# Shaping a minibinder against a winged helix-turn-helix protein

An arginine juts from one of the target's helices, its charged tip close to a patch of nonpolar side chains. The target is a winged helix-turn-helix domain-containing protein from the Bacteroidota/Chlorobiota group, and its designed partner is an 86-residue helical minibinder.

Target sequence: MQTAAPLAETVRSKILERRRQRAWELHNRGWKAVDIAAALDVSPAAVSQWLRRARTDGPDGLISRPKPGAPRALTDRHLLMLRVLLNSSPRDHRIESDVWTRPLVAEYIERLFGRRFSLQHVGRLMRRIELDSKPIPRVVRLELEDLLQGVDVSRIRTRIRRRHGNH

Starting binder: PSLIDRIELGVWIVIQMVANEDYELSELHNQTENLLDLIKEFREKEPDASQSEKNFVSKASGFAKRVMKEVKEAEKEEAARKGGNR

The two are predicted to dock like this:
Amino acid sequence: MQTAAPLAETVRSKILERRRQRAWELHNRGWKAVDIAAALDVSPAAVSQWLRRARTDGPDGLISRPKPGAPRALTDRHLLMLRVLLNSSPRDHRIESDVWTRPLVAEYIERLFGRRFSLQHVGRLMRRIELDSKPIPRVVRLELEDLLQGVDVSRIRTRIRRRHGNH
Amino acid sequence: PSLIDRIELGVWIVIQMVANEDYELSELHNQTENLLDLIKEFREKEPDASQSEKNFVSKASGFAKRVMKEVKEAEKEEAARKGGNR
């Protein structure tokens, strides 16, 4: 099922699809859902849903279909990345600010994750992250390695020409 | 946050920018340059890092260099277009 979805969305969809397929592979190797969730840094509910889909529809049930619409909440992985961000200085990221403000965080959440949140929601999110003491999972590097394989960097020039050449 | 944590964040940021296509070229340049600087600092300051950490940083370095190459080519194209359009 190939539609005229944007290439960036197609790449993102393949990255997410590969993660779901990996969950199925680990399940078939005897891993329990809770252990798979920890290894892939996703919720156990998500893993259970993926495994149920694969059992019902076969592995093809894990293939993503491009659908418009935003996820309603940040994943545990997004919250982990925000925790690292908020525990660093904006200047560590070449931002001309001494402190993370709610508007700056809101702007970064939108750029990084495609989610628009109100400043009050951002404030609650920042407070939740400050109270979170969970250790950072070791598996994060493995997931980032998989994501690196799915990103086509040659699209930077093509996309930039389309966007900036029309101005 | 440790250097490896900051590198992981930088990788995630650059991946999301490229995948979303919603960025200014200068922003992608800055984030990619920051990532390369963190990698350089890691190699200078963390010679005793685990092999897993070293392997990840090597892959991140290759990725960041490929992104920076494409960014710089795009910048050259943009500059040439502006010079021609005066």

That arginine is Arg141. Every structure and outcome here is computed, with effects drawn from comparisons of predicted interfaces and none from measurement. Each mutant is built on, and compared with, the best design so far, called the current lead.

## E73A

Does E73A compromise predicted binding relative to the starting design? No, it roughly matches it. Binder Glu73, in helix 3, rests against target Arg157, and alanine keeps that contact. The carboxylate appears to add little, so the starting design remains the current lead.

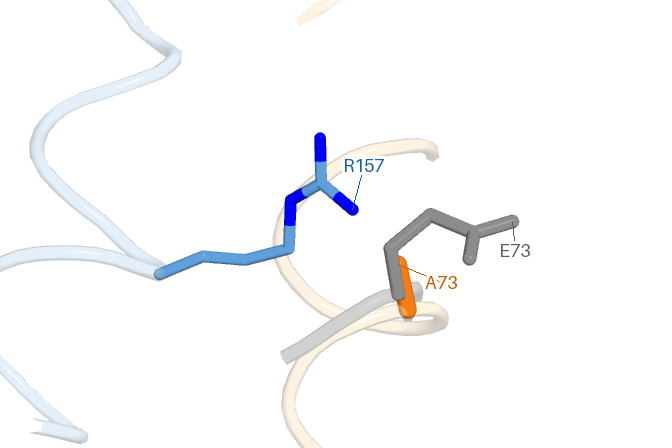
E73A beside target Arg157, with the old side chain gray, the new one orange and target residues blue. Only one of the repeated predictions is pictured each time, with dashes for its possible hydrogen bonds; only those that persist from model to model count as bonds in the text.

## E8T

Is E8T good or bad for predicted binding? Good, by a large margin. In binder helix 1, Glu8 forms a salt bridge with target Arg141 and touches Leu144. Threonine gives up the bridge and lies against target Ile136 and Arg141. Binder Asp5 also gains contact with target Pro135 and Ile136, hydrogen-bonding to the latter's backbone. A small, uncharged side chain probably lets the helix settle against this partly nonpolar surface. E8T is carried forward.

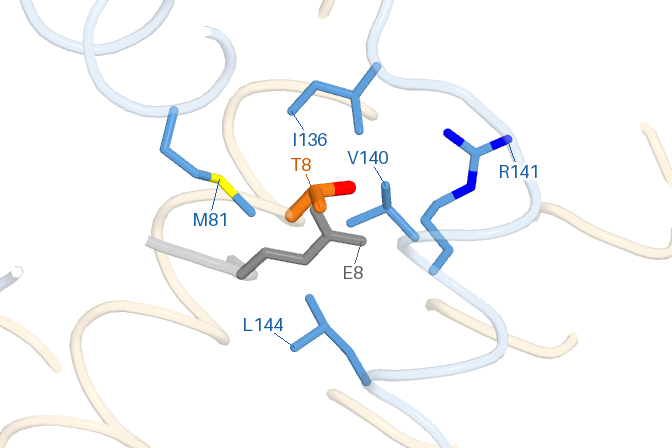
E8T among target Met81, Ile136, Arg141 and Leu144.

## T8D

Should T8D be considered a gain-of-binding variant? No, it is predicted to lose a great deal of binding. Binder Asp8 and Asp5 both form salt bridges with target Arg141. However, position 8 leaves target Ile136, and Asp5 loses its hydrogen bond to that residue and its contact with target Pro135. The ion pairs apparently cannot replace the close fit. Threonine stays.

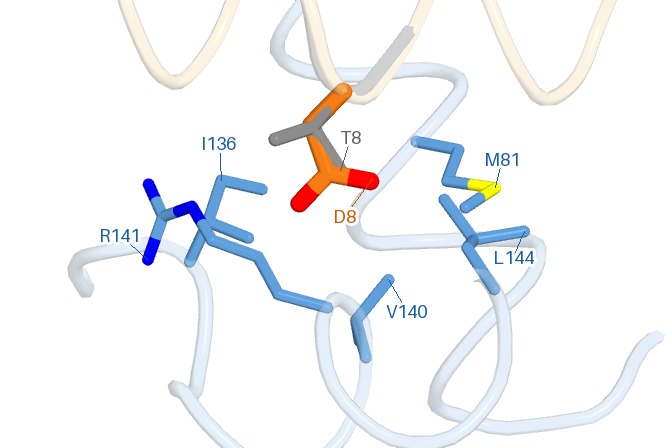
T8D near target Ile136 and Arg141, with the old binder laid onto the new pose.

## A19I + E24L

Does A19I + E24L compromise modelled binding? No, it is about level with the current lead. Ala19, in binder helix 1, only grazes target Arg18, whereas isoleucine reaches target Ala39 and Leu40. In the following binder loop, Leu24 forfeits the glutamate's salt bridge to target Arg163 and finds no stable partner. A gain and a loss may cancel, or both may be minor. Neither substitution is kept.

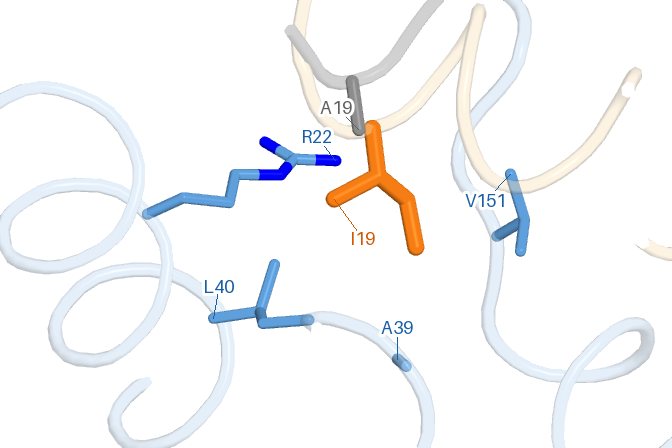
A19I with target Arg22, Ala39 and Leu40.

## N30Y + R66V

Is N30Y + R66V good or bad for binding? Bad, according to the prediction. Tyr30, in binder helix 2, leans on target Arg94 as asparagine does, and Val66 firms up a faint helix 3 contact with target Val153. But the pose shifts: binder Ile15 and Val18 leave target Val151, and Val18 also leaves target Ile156. That lost packing may outweigh new backbone hydrogen bonds to target Arg159 and Arg163. Which substitution drives the shift is unclear, and both are dropped.

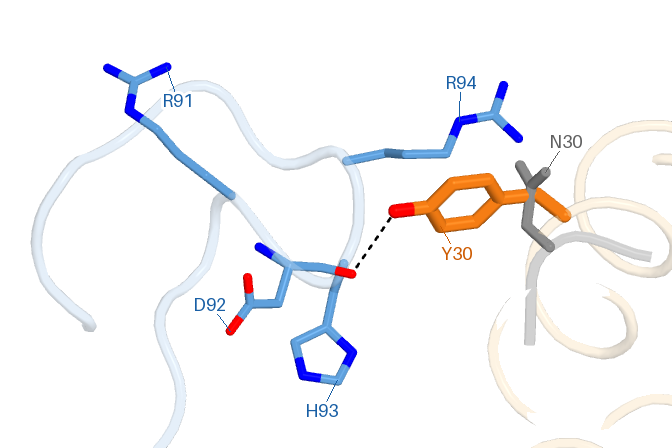
N30Y beside target Asp92, His93 and Arg94.

## L9A

Should L9A be considered a gain-of-binding variant? No, its predicted effect is neutral. Alanine in binder helix 1 still meets the leucine's partners, target Met81, Val84 and Leu85, while binder Ile13 gains contact with Leu85. This neighbor may compensate for the missing bulk. The current lead keeps leucine.

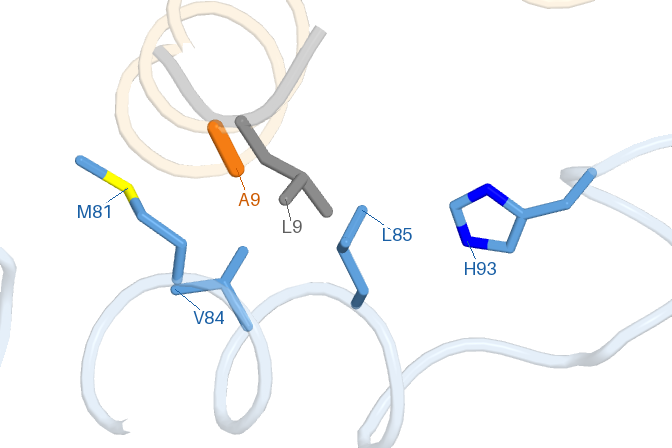
L9A facing target Met81, Val84, Leu85 and His93.

## Y23F

Does Y23F compromise predicted binding? No, the two designs are much the same. Tyr23, in the binder's first connecting loop, lies along target Arg159 and makes backbone hydrogen bonds with it and Arg163. Phenylalanine loses those bonds but keeps the Arg159 packing and adds target Ile156. The hydroxyl seems dispensable, though the current lead is unchanged.

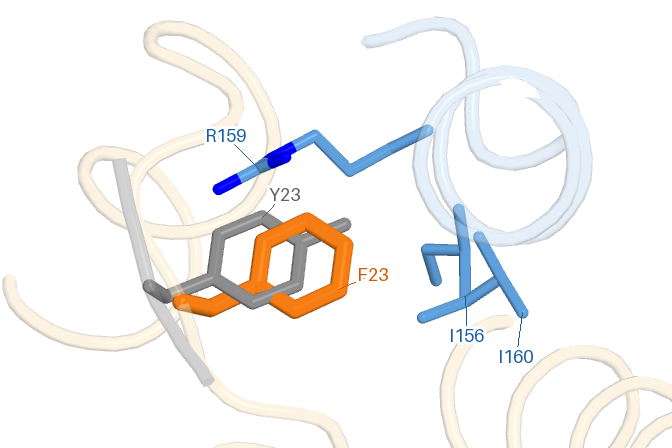
Y23F with target Ile156, Arg159 and Ile160.

## Q16V

Is Q16V good or bad for computed binding? Good. Gln16, in binder helix 1, hardly reaches target Leu112, while valine sits firmly against it. Binder Trp12 also picks up target Leu7. A compact hydrocarbon side chain plausibly suits the leucine better than a polar amide does. Q16V joins E8T in the current lead.

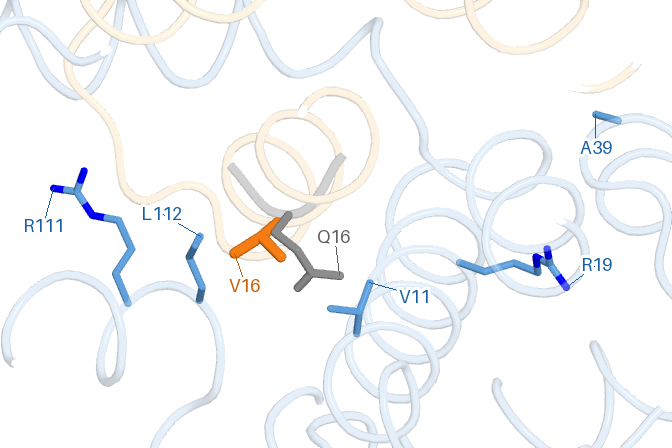
Q16V near target Val11, Arg111 and Leu112.

## Y23M + A60R

Should Y23M + A60R be considered a gain-of-binding variant? No, the predicted loss is large. Binder Met23 trades the tyrosine's hold on target Arg159 and Ile160 for Ile156 and a backbone hydrogen bond to Arg163. In binder helix 3, Ala60 only brushes target Leu148, whereas arginine contacts target Leu144 and pairs with Glu145. Meanwhile, binder Ile4 and Thr8 leave target Arg141, and Thr8 leaves target Met81. The missing ring or the bulky arginine could be responsible, and neither substitution is retained.

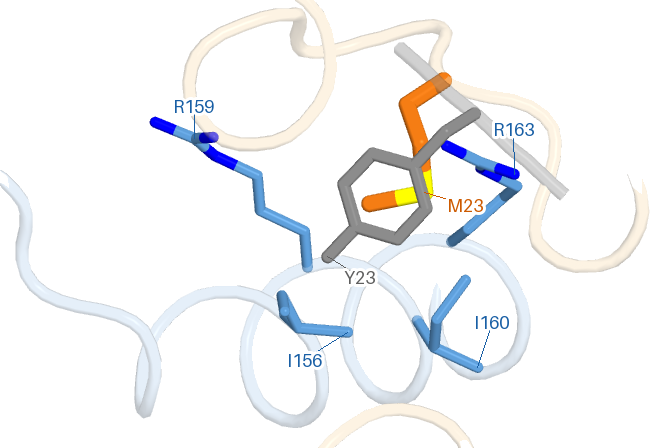
Y23M among target Ile156, Arg159, Ile160 and Arg163.

## V16N

Does V16N compromise binding relative to the current lead? Yes, it is predicted to weaken it. Binder Asn16 loses the valine's contact with target Leu112 and merely skims target Val11, although binder Trp12 now reaches Leu112. With both amides faring worse than valine, position 16 seems to prefer a nonpolar side chain. Valine stays.

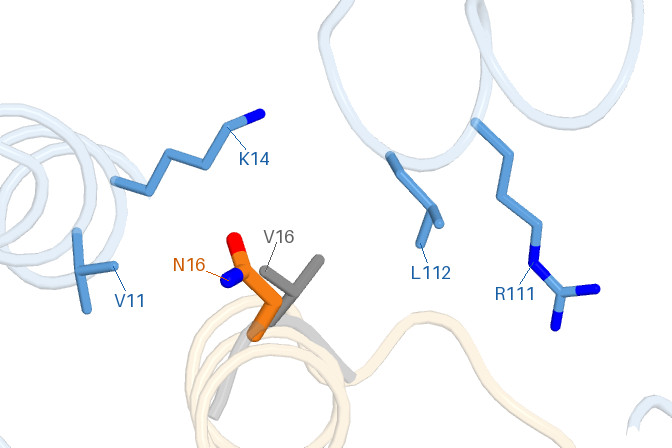
V16N near target Val11, Lys14 and Leu112.

## T8E

Is T8E good or bad for predicted binding? Very bad. Binder Thr8 nestles among target Met81, Ile136 and Arg141. With glutamate restored, no reliable pose emerges, so its contacts cannot be interpreted. The result does agree with the other mutants at this position, where either acid fares far worse than threonine. The current lead stands.

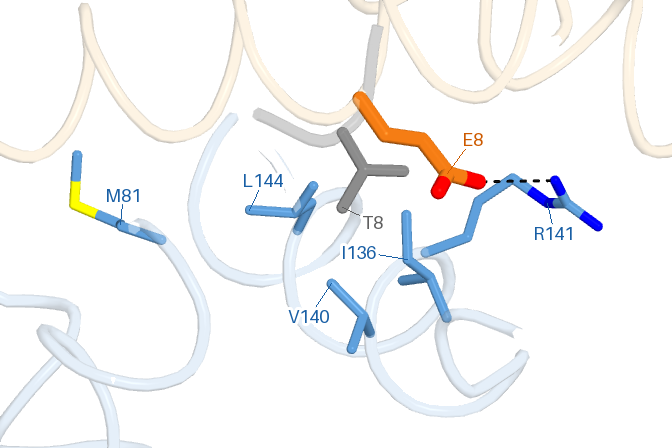
T8E with target Met81, Ile136 and Arg141.

## R6Q + W12F

Should R6Q + W12F be considered a gain-of-binding variant? No, modelled binding falls sharply. Both substitutions lie in binder helix 1. Arg6 only grazes target Val84, and glutamine has no lasting contact. Trp12 spans target Leu7, Val11, Met81, Phe113 and Leu144, but phenylalanine misses Val11 and Phe113. Binder Thr8 also loses target Met81. An underfilled pocket is the likelier cause, though W12F is not tested alone. Both are discarded.

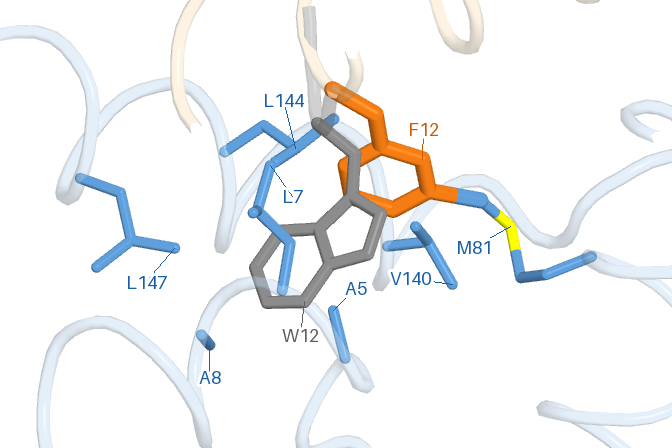
W12F among target Leu7, Met81, Leu144 and Leu147.

## L9M + V18W

Does L9M + V18W compromise predicted binding? Yes, severely. In binder helix 1, Met9 keeps the leucine's contacts with target Val84 and Leu85 and adds Met81. Trp18 keeps the valine's contacts with target Val151 and Ile156, adds target Ile15, and hydrogen-bonds to the backbone of target Asp152. Binder Ile15, however, loses target Val151. Crowding by the large ring is possible, but these mostly richer contacts do not explain the drop. Neither substitution is kept.

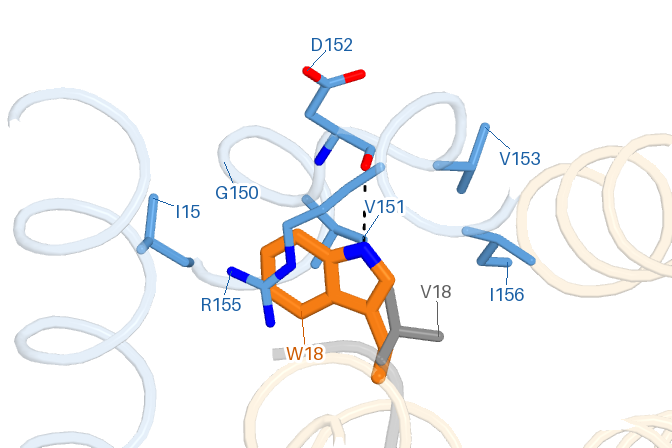
V18W beside target Ile15, Val151, Asp152 and Ile156.

## F63W + R81L

Is F63W + R81L good or bad for binding? Good, in the prediction. Both substitutions sit in binder helix 3. Trp63 retains the phenylalanine's contacts with target Leu148 and Val151 and extends to Val153. It also hydrogen-bonds to the Leu148 backbone, something a phenyl ring cannot do. Leu81 rests on target His164, where arginine has no stable partner, and binder Glu78 gains target Ile160. Either substitution could supply the benefit, and both enter the current lead.

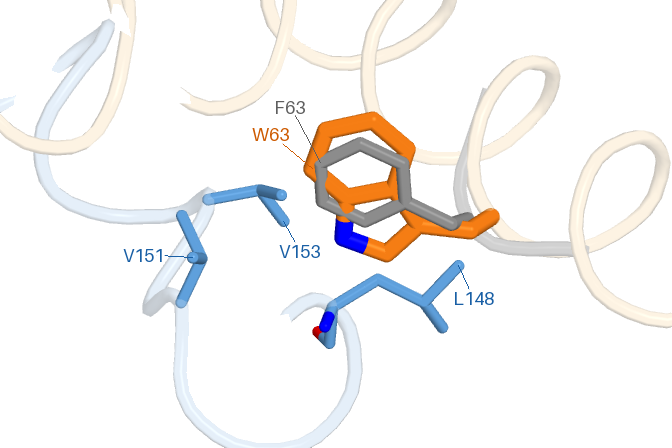
F63W against target Leu148, Val151 and Val153.

## L9A + E21D

Should L9A + E21D be considered a gain-of-binding variant? No, it is expected to bind far more weakly. Binder Ala9 keeps only target Val84, losing Met81, Leu85 and His93. In the binder loop, Asp21 retains the salt bridges to target Arg155 and Arg162 and adds Arg159, but loses the longer glutamate's packing on target Arg18 and Arg159. Binder Thr8 also leaves target Met81. L9A alone is neutral in an earlier lead, so the cause could be E21D, the pairing or the changed background. Both are dropped.

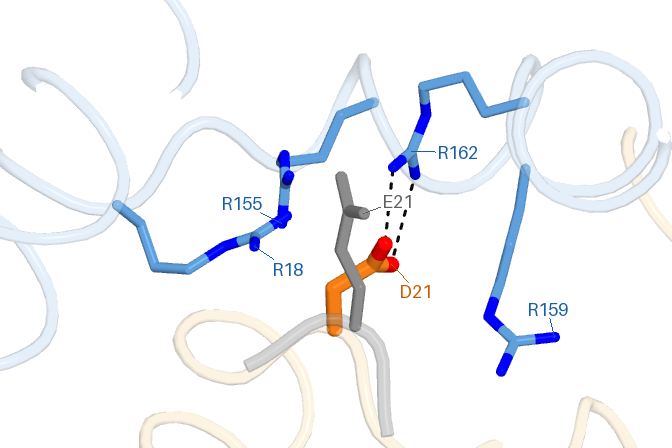
E21D among target Arg18, Arg155, Arg159 and Arg162.

## R6V + N34D

Does R6V + N34D compromise computed binding? Yes, it weakens it. Binder Val6, like arginine, scarcely meets target Val84. In binder helix 2, Asp34 exchanges the asparagine's hydrogen bond to the backbone of target Asp92 for a salt bridge with Arg94. Binder Leu9 and Gln31 also lose target His93. Aspartate lacks the amide's hydrogen-bond donor, which may loosen this region, though R6V could contribute. The current lead is unchanged.

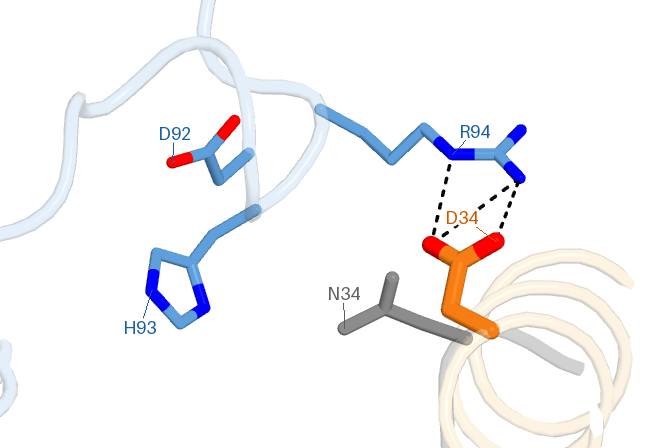
N34D beside target Asp92, His93 and Arg94.

## What this target wants from a binder

The best design overall is E8T + Q16V + F63W + R81L, with a confidently modelled interface and far better predicted binding than the start.

Final binder: PSLIDRITLGVWIVIVMVANEDYELSELHNQTENLLDLIKEFREKEPDASQSEKNFVSKASGWAKRVMKEVKEAEKEEAALKGGNR

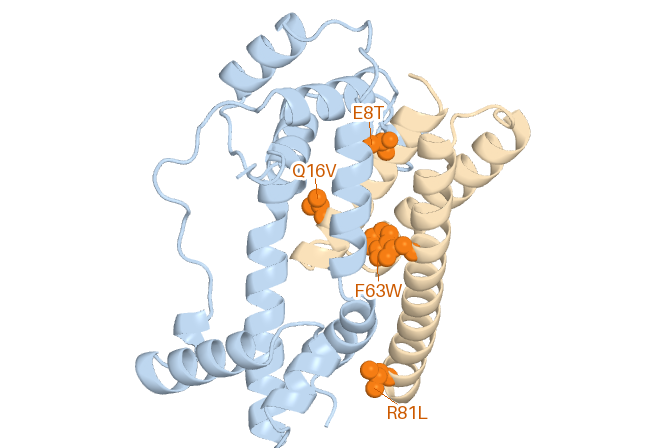
The final complex, with the target pale blue, the binder pale orange and side chains that differ from the start as orange spheres.

The predictions favor close packing along binder helix 1. The clearest preferences are small, uncharged threonine at position 8, against target Met81, Ile136 and Arg141, and nonpolar valine at 16, against target Leu112. Paired substitutions also suggest keeping a large tryptophan at 12 and a modest valine at 18.

In binder helix 3, the predictions favor Trp63 and Leu81 as a pair, covering target Leu148, Val151, Val153 and His164. More tentatively, they support glutamate at binder position 21 among the target's arginines, an aromatic ring at 23 against target Arg159, and an amide at 34 for the target's Asp92 backbone.

The modelled choices to avoid are acids at binder position 8 and amides at 16. Although this target is rich in arginine, mutants that gain a salt bridge while giving up close packing repeatedly fare worse in the predictions.